# Mutating a minibinder around a tyrosine on a DUF2283 protein

A tyrosine sits on a strand of an archaeal DUF2283 domain-containing protein, offering a broad aromatic ring beside a stretch rich in acidic residues. This site was the target of a 73-residue minibinder. All structures and binding effects described here were computed, and none was measured in a laboratory.

Target sequence: MTEDDGDGVTARYYEAGGERVLTFERDGRTAALAQNSEGYAMVTVRPDPDGDELERYYGFDMALDHAAERLGVHVADLPVPDEAADMGM

Starting binder: SNIPVEEFKQQILKRVKWRVRKNGFSISEDEAEKIVEEVFSHFEFEDGLVEEYQFLLIHDLADAIVDEWIAQQ

Predicted starting complex, target first:
């Protein structure tokens, strides 16, 4: 949990059901990035980990940008965990 | 997993438009498609599939061509 009132973005990373999942949350809003553990490059963006796919990207940078737009922050404000740093291409 | 060339072209088209926009420029659909065709003209594909080793190569070339296009605006 973060104490940052300005950009209070919390990130969680886990692997389940054959997917790598990176979730961001800010002020009750969420965005989730999911990548098939067996697939290269393709990352889907969802409104939450169990939500329907909003878009898919073959670049992690584009998927992160989409997640940032959903949370109303700049992509540089997203706290990407080390475990997720190699998601996408 | 290998990806159909036409599917990967659509993703690269998305990336071209995204990178142009992020740099403060706009590009017509026709010009973006020309960039994508130029990118893919540098590669050979077996059975209509993009192989995993080509993913980053295509991505990197697309970014370079977009950056050159931006520099000419």
């Amino acid at each position: 949990m973060t104490e940052d009132d300005g950009d209070g973005v919390t990130a969680r990373y886990y692997e389940a059901g054959g997917e790598r999942v990176l979730t961001f949350e800010r002020d009750g809003r969420t965005a989730a990035l999911a990548q098939n553990s067996e697939g290269y490059a393709m990352v889907t963006v969802r409104p939450d980990p169990d939500g329907d796919e909003l878009e898919r990207y073959y670049g992690f940078d584009m998927a992160l940008d989409h997640a940032a737009e959903r949370l109303g922050v700049h992509v540089a404000d997203l706290p990407v965990p080390d475990e997720a740093a190699d998601m996408g291409m | 997993s290998n990806i159909p060339v036409e599917e990967f072209k659509q993703q690269i088209l998305k990336r071209v438009k995204w990178r142009v926009r992020k740099n403060g420029f706009s590009i017509s659909e026709d010009e973006a498609e020309k960039i994508v065709e130029e990118v893919f003209s540098h590669f050979e594909f077996e059975d209509g599939l993009v192989e995993e080793y080509q993913f980053l190569l295509i991505h990197d070339l697309a970014d370079a061509i977009v950056d050159e296009w931006i520099a000419q605006q």

That tyrosine, the target's Y58, was initially surrounded by binder residues I3, E7, F8, Q11 and H59. Further along the binder's first helix, K14, R15 and W18 met the target's acidic E55, D61 and D65, respectively. The binder's third helix lay against the target's Y40 and M89.

Each mutant was built from and compared with the reference, meaning the best design up to that point.

## R15K and E52R

The predicted effect of R15K with E52R was strongly negative. Binder R15 had formed a salt bridge with the target's D61 and packed against M62, while binder E52 rested on the target's Y40. The mutant could not be docked with confidence. Lysine keeps arginine's charge but lacks its reach and flat guanidinium group, though the charge reversal at 52 could also have been responsible.

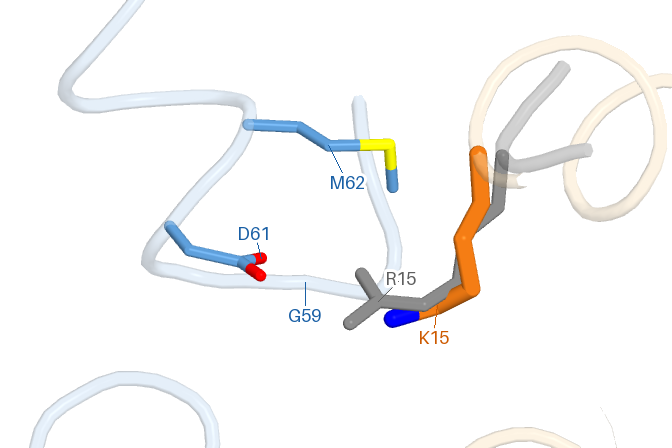
R15K near target G59, D61 and M62, with the old side chain gray, the new one orange and target residues blue. The close-ups each come from a single predicted structure, whose polar contacts are dashed; the text goes by what most predictions agree on, which may be fewer bonds.

## L56K

L56K was predicted to be tolerated, with little change either way. The leucine, on the binder's third helix, had packed against the target's M89, which the lysine only grazed. That hydrophobic contact apparently contributed little, and the reference stayed as it was.

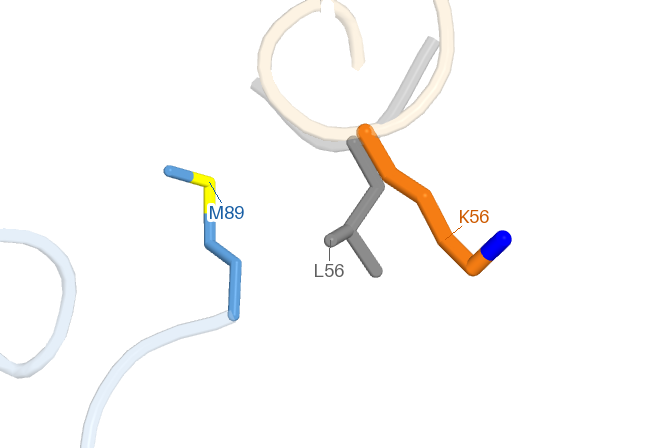
L56K beside target M89.

## K22P

K22P was predicted to destabilize the complex severely. Binder K22 had no lasting contact with the target, yet the mutant had no reliable binding pose. Proline lacks the backbone NH that helical hydrogen bonding needs, so it may have distorted the first helix.

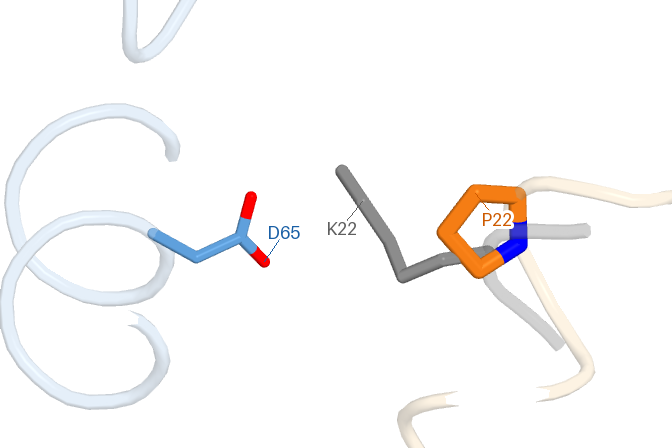
K22P laid onto the reference pose, near target D65.

## K14L and K22R

Together, K14L and K22R were predicted to be very damaging. Binder K14 had formed a salt bridge with the target's E55, hydrogen-bonded to the backbone of R56 and packed against Y57. The mutant's placement was uncertain. Leucine can make neither polar interaction, making it the likelier culprit, although K22R was not tested alone.

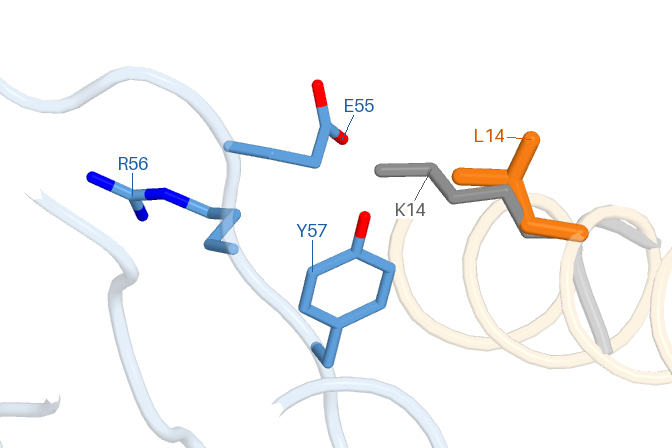
K14L laid onto the reference pose, with target E55, R56 and Y57.

## I3V

For I3V, the predicted effect was roughly neutral. Isoleucine reached from the binder's N-terminal loop to the target's Y58, and valine, one carbon smaller, just brushed the ring. The lost packing seemed to matter little, and the reference kept I3.

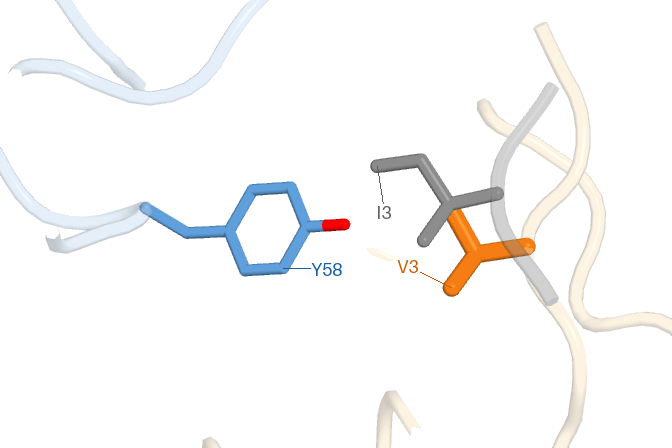
I3V next to target Y58.

## R15N

R15N had a strongly negative predicted effect. No dependable pose emerged once the binder's arginine was gone. Short, neutral asparagine cannot form a salt bridge with the target's D61 and offers little surface to M62. As a single mutation, this was direct evidence that the model relied on R15.

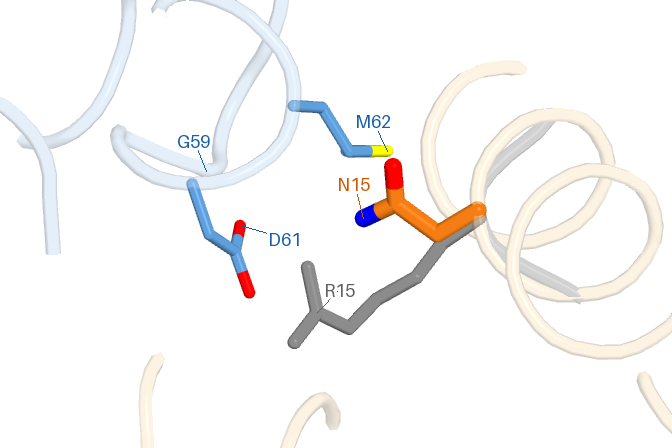
R15N laid onto the reference pose, with target G59, D61 and M62.

## K22N

K22N was predicted to be damaging. It left the binding pose in doubt, although binder K22 had no steady partner to lose. The contacts do not explain this. Asparagine, like proline, suits helices poorly, and both mutations removed a positive charge facing an acidic target, so either factor may have contributed.

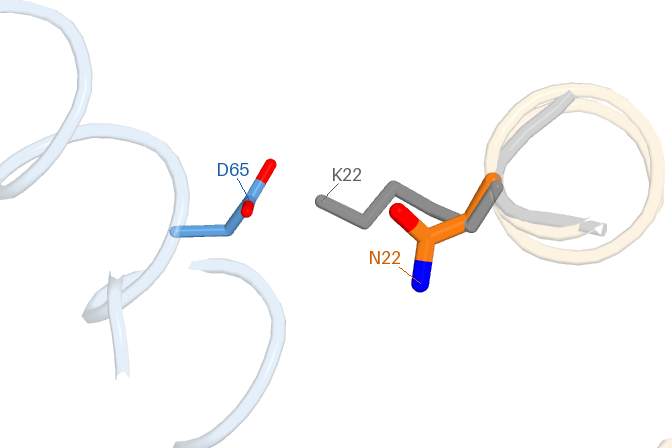
K22N near target D65.

## F8M and R15M

Combining F8M with R15M was predicted to destabilize the complex greatly. Binder F8 had packed on the target's Y58, and R15 on M62 while pairing with D61. With two methionines, no convincing pose was found. The lost charge fits the earlier R15N result, but the lost aromatic ring may have added to the damage.

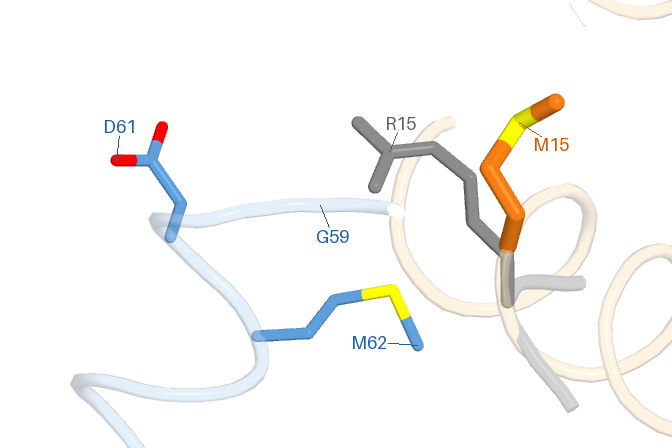
R15M with target G59, D61 and M62.

## H59I

H59I was predicted to be highly advantageous. The histidine, on the binder's third helix, had hydrogen-bonded to the backbone of the target's Y58 and packed against both Y58 and M89. Isoleucine kept only the packing on Y58, and binder L56 also lost its contact with M89.

The gain therefore came with fewer interactions. One possible reason is that burying a polar histidine cost more than its hydrogen bond repaid, whereas isoleucine sheds water readily against an aromatic ring. This mutant became the reference.

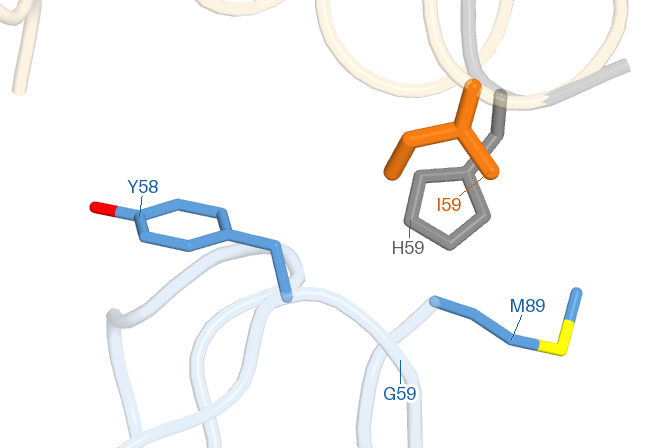
H59I with target Y58, G59 and M89.

## K14V and L56D

The predicted effect of K14V plus L56D was sharply negative. In the new reference, binder K14 engaged the target's E55, R56, Y57 and M62, while binder L56 scarcely reached G88. The mutant could not be placed reliably. Valine removed the lysine's charge and reach, and aspartate brought negative charge toward an acidic target. Either could have hurt.

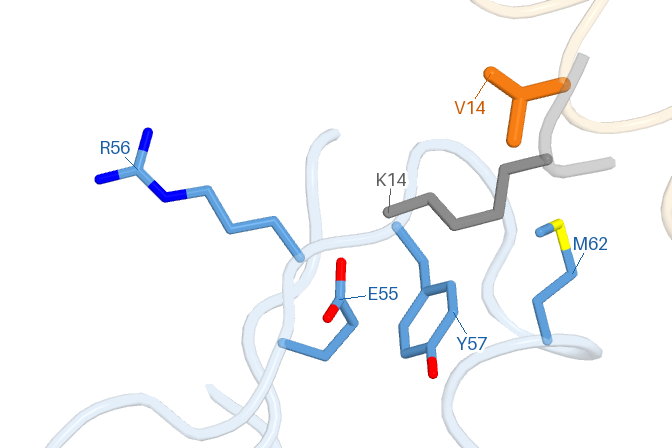
K14V with target E55, R56, Y57 and M62.

## Q11M and V16I

Q11M and V16I, both in the binder's first helix, were predicted to be very damaging as a pair. Glutamine had packed on the target's Y58, and methionine spread across R56, Y57 and Y58. Neither residue at 16 made steady target contact. Meanwhile, binder K14 lost its hydrogen bond to the R56 backbone, so the broader packing may have come at a neighbor's expense.

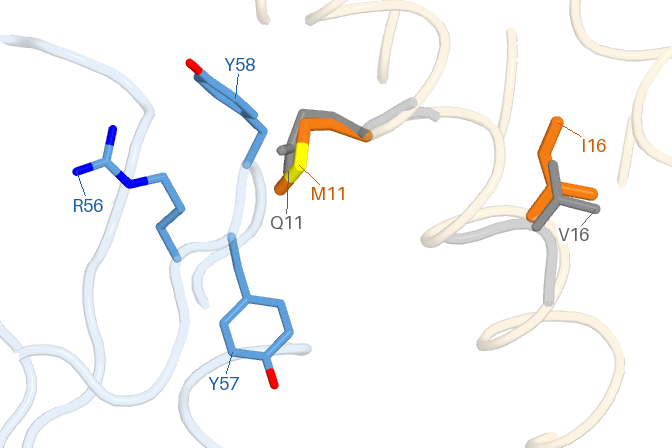
Q11M and V16I, with target R56, Y57 and Y58.

## Q11H and F55L

Q11H with F55L was predicted to stabilize the complex. Histidine retained glutamine's packing on the target's Y58 and added R56. On the binder's third helix, F55 had touched the target's Y40, A41 and Y58, and the smaller leucine kept the latter two.

A compact polar ring may suit the space between arginine and tyrosine, or leucine may fit more comfortably than phenylalanine. The credit cannot be divided, and both mutations entered the reference alongside H59I.

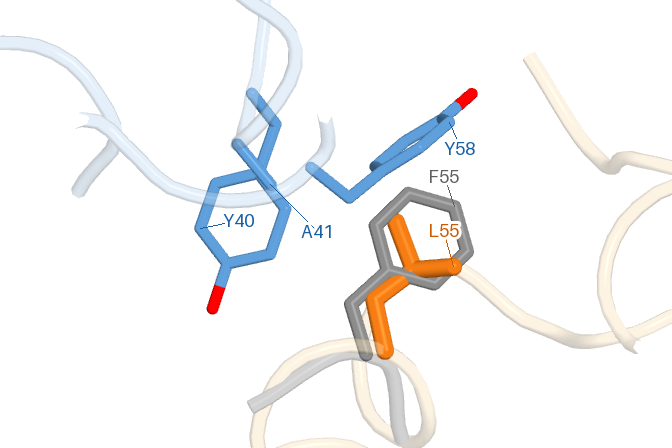
F55L with target Y40, A41 and Y58.

## H11R

H11R was predicted to destabilize the complex substantially. Arginine kept histidine's contacts with the target's R56 and Y58 and added M42, but put a positive charge close to R56. Binder K14 lost its backbone hydrogen bond, L55 traded Y58 for M89, and L56 lost the packing on Y40 it had in this reference. Local repulsion plausibly unsettled the interface, despite the target's overall acidity.

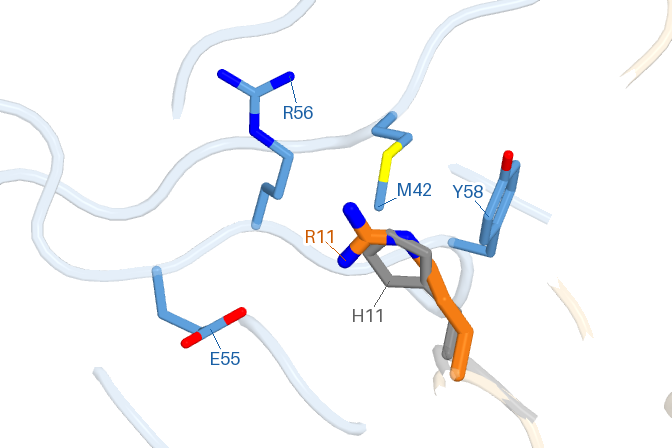
H11R with target M42, E55, R56 and Y58.

## I3A and L56I

For I3A combined with L56I, the predicted effect was negative. Alanine hardly reached the target's Y58, where binder I3 had packed, and isoleucine at 56 contacted the target's M89 in place of Y40. Both positions had tolerated other mutations in the starting design, so these substitutions, their combination or the changed background may have mattered.

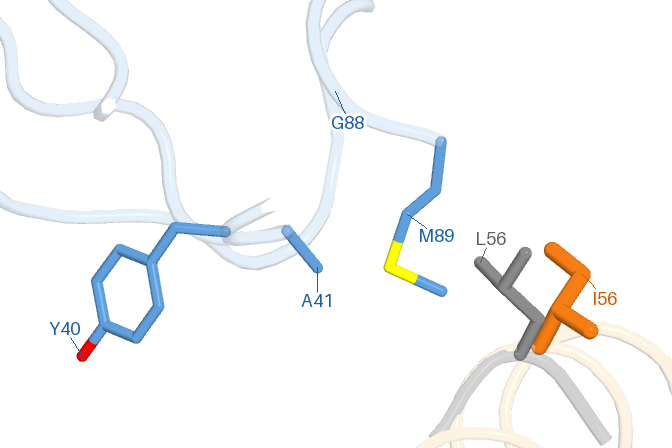
L56I with target Y40, A41, G88 and M89.

## F8Y and E52D

F8Y together with E52D was predicted to be damaging. The binder's new tyrosine still packed on the target's Y58, but aspartate, shorter than glutamate, no longer held the target's Y40. Binder L56 also left Y40, while I59 gained M89. Weaker packing on Y40 is a plausible cause, although the added hydroxyl at 8 cannot be excluded.

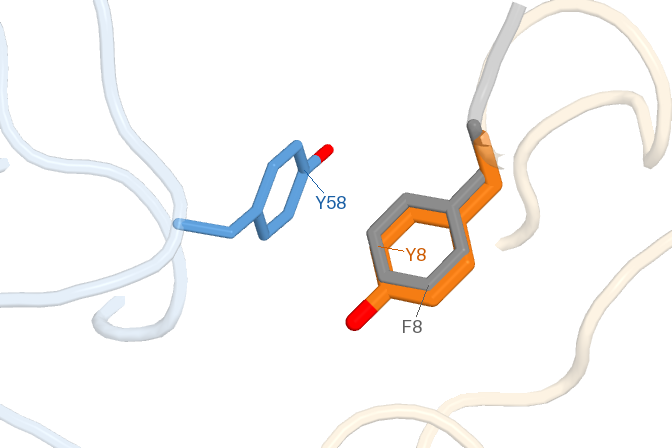
F8Y against target Y58.

## F8A and E52R

F8A and E52R had a strongly negative predicted effect. Alanine lost phenylalanine's contact with the target's Y58, whereas arginine still packed on Y40 as glutamate had. Binder I59 came off Y58, L56 came off Y40, and both L55 and I59 picked up M89. The missing ring may have loosened the cluster around Y58, though E52R was never tested separately.

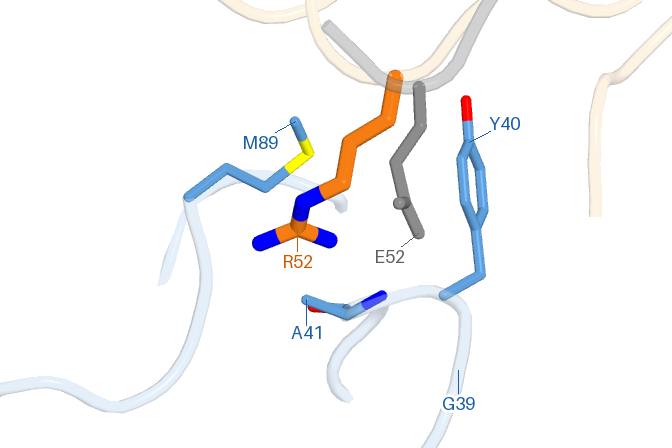
E52R with target G39, Y40, A41 and M89.

## H11F

H11F was predicted to destabilize the complex. Phenylalanine packed on the target's R56 and Y58, just as histidine had. The backbone of binder S1 gained a hydrogen bond to the target's Y40, but L55 lost Y58 and L56 lost Y40. The larger, nonpolar ring may have disturbed how the third helix sat.

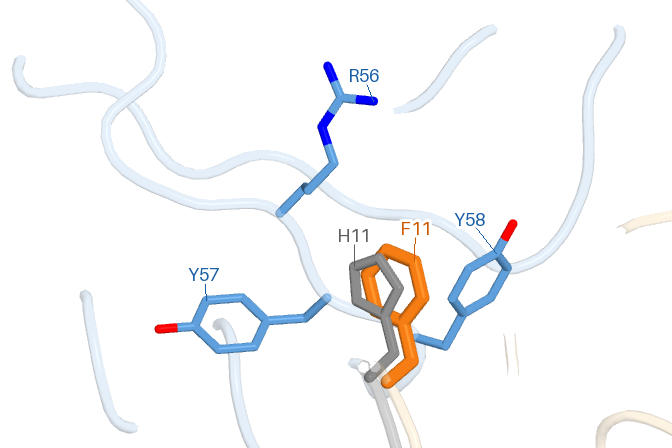
H11F with target R56, Y57 and Y58.

## What the target wants from a binder

The best design carried Q11H, F55L and H59I. It was predicted to form a much more stable complex than the starting binder, with a confidently modelled interface.

Final binder: SNIPVEEFKQHILKRVKWRVRKNGFSISEDEAEKIVEEVFSHFEFEDGLVEEYQLLLIIDLADAIVDEWIAQQ

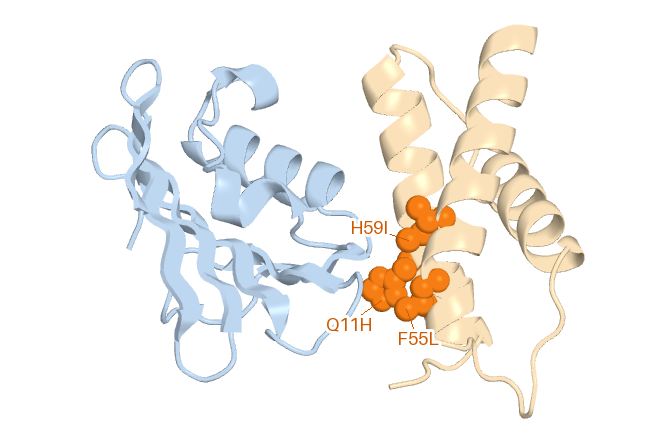
The final complex, with the target pale blue, the binder pale orange and the mutated side chains as orange spheres.

The predictions favor a hydrophobic cluster around the target's Y58, built from binder I3, F8, L55 and I59. Isoleucine at 59 was the clearest single gain. At 11, compact histidine did better than phenylalanine or arginine between the target's R56 and Y58. Binder E52 and L56 supplied packing on the target's Y40, while extra contact with M89 did not signal improvement.

The acidic patch appears to need long, positive side chains: binder K14 for the target's E55 and the R56 backbone, and binder R15 for D61. The evidence is firmer for R15, since K14 was changed only in pairs. Binder W18 packed on D61 and M62 and hydrogen-bonded to D65, but was never mutated.

The predictions argue against removing those two charges, placing arginine at binder position 11 beside the target's R56, or putting proline or asparagine at binder position 22, even though that position made no steady contact.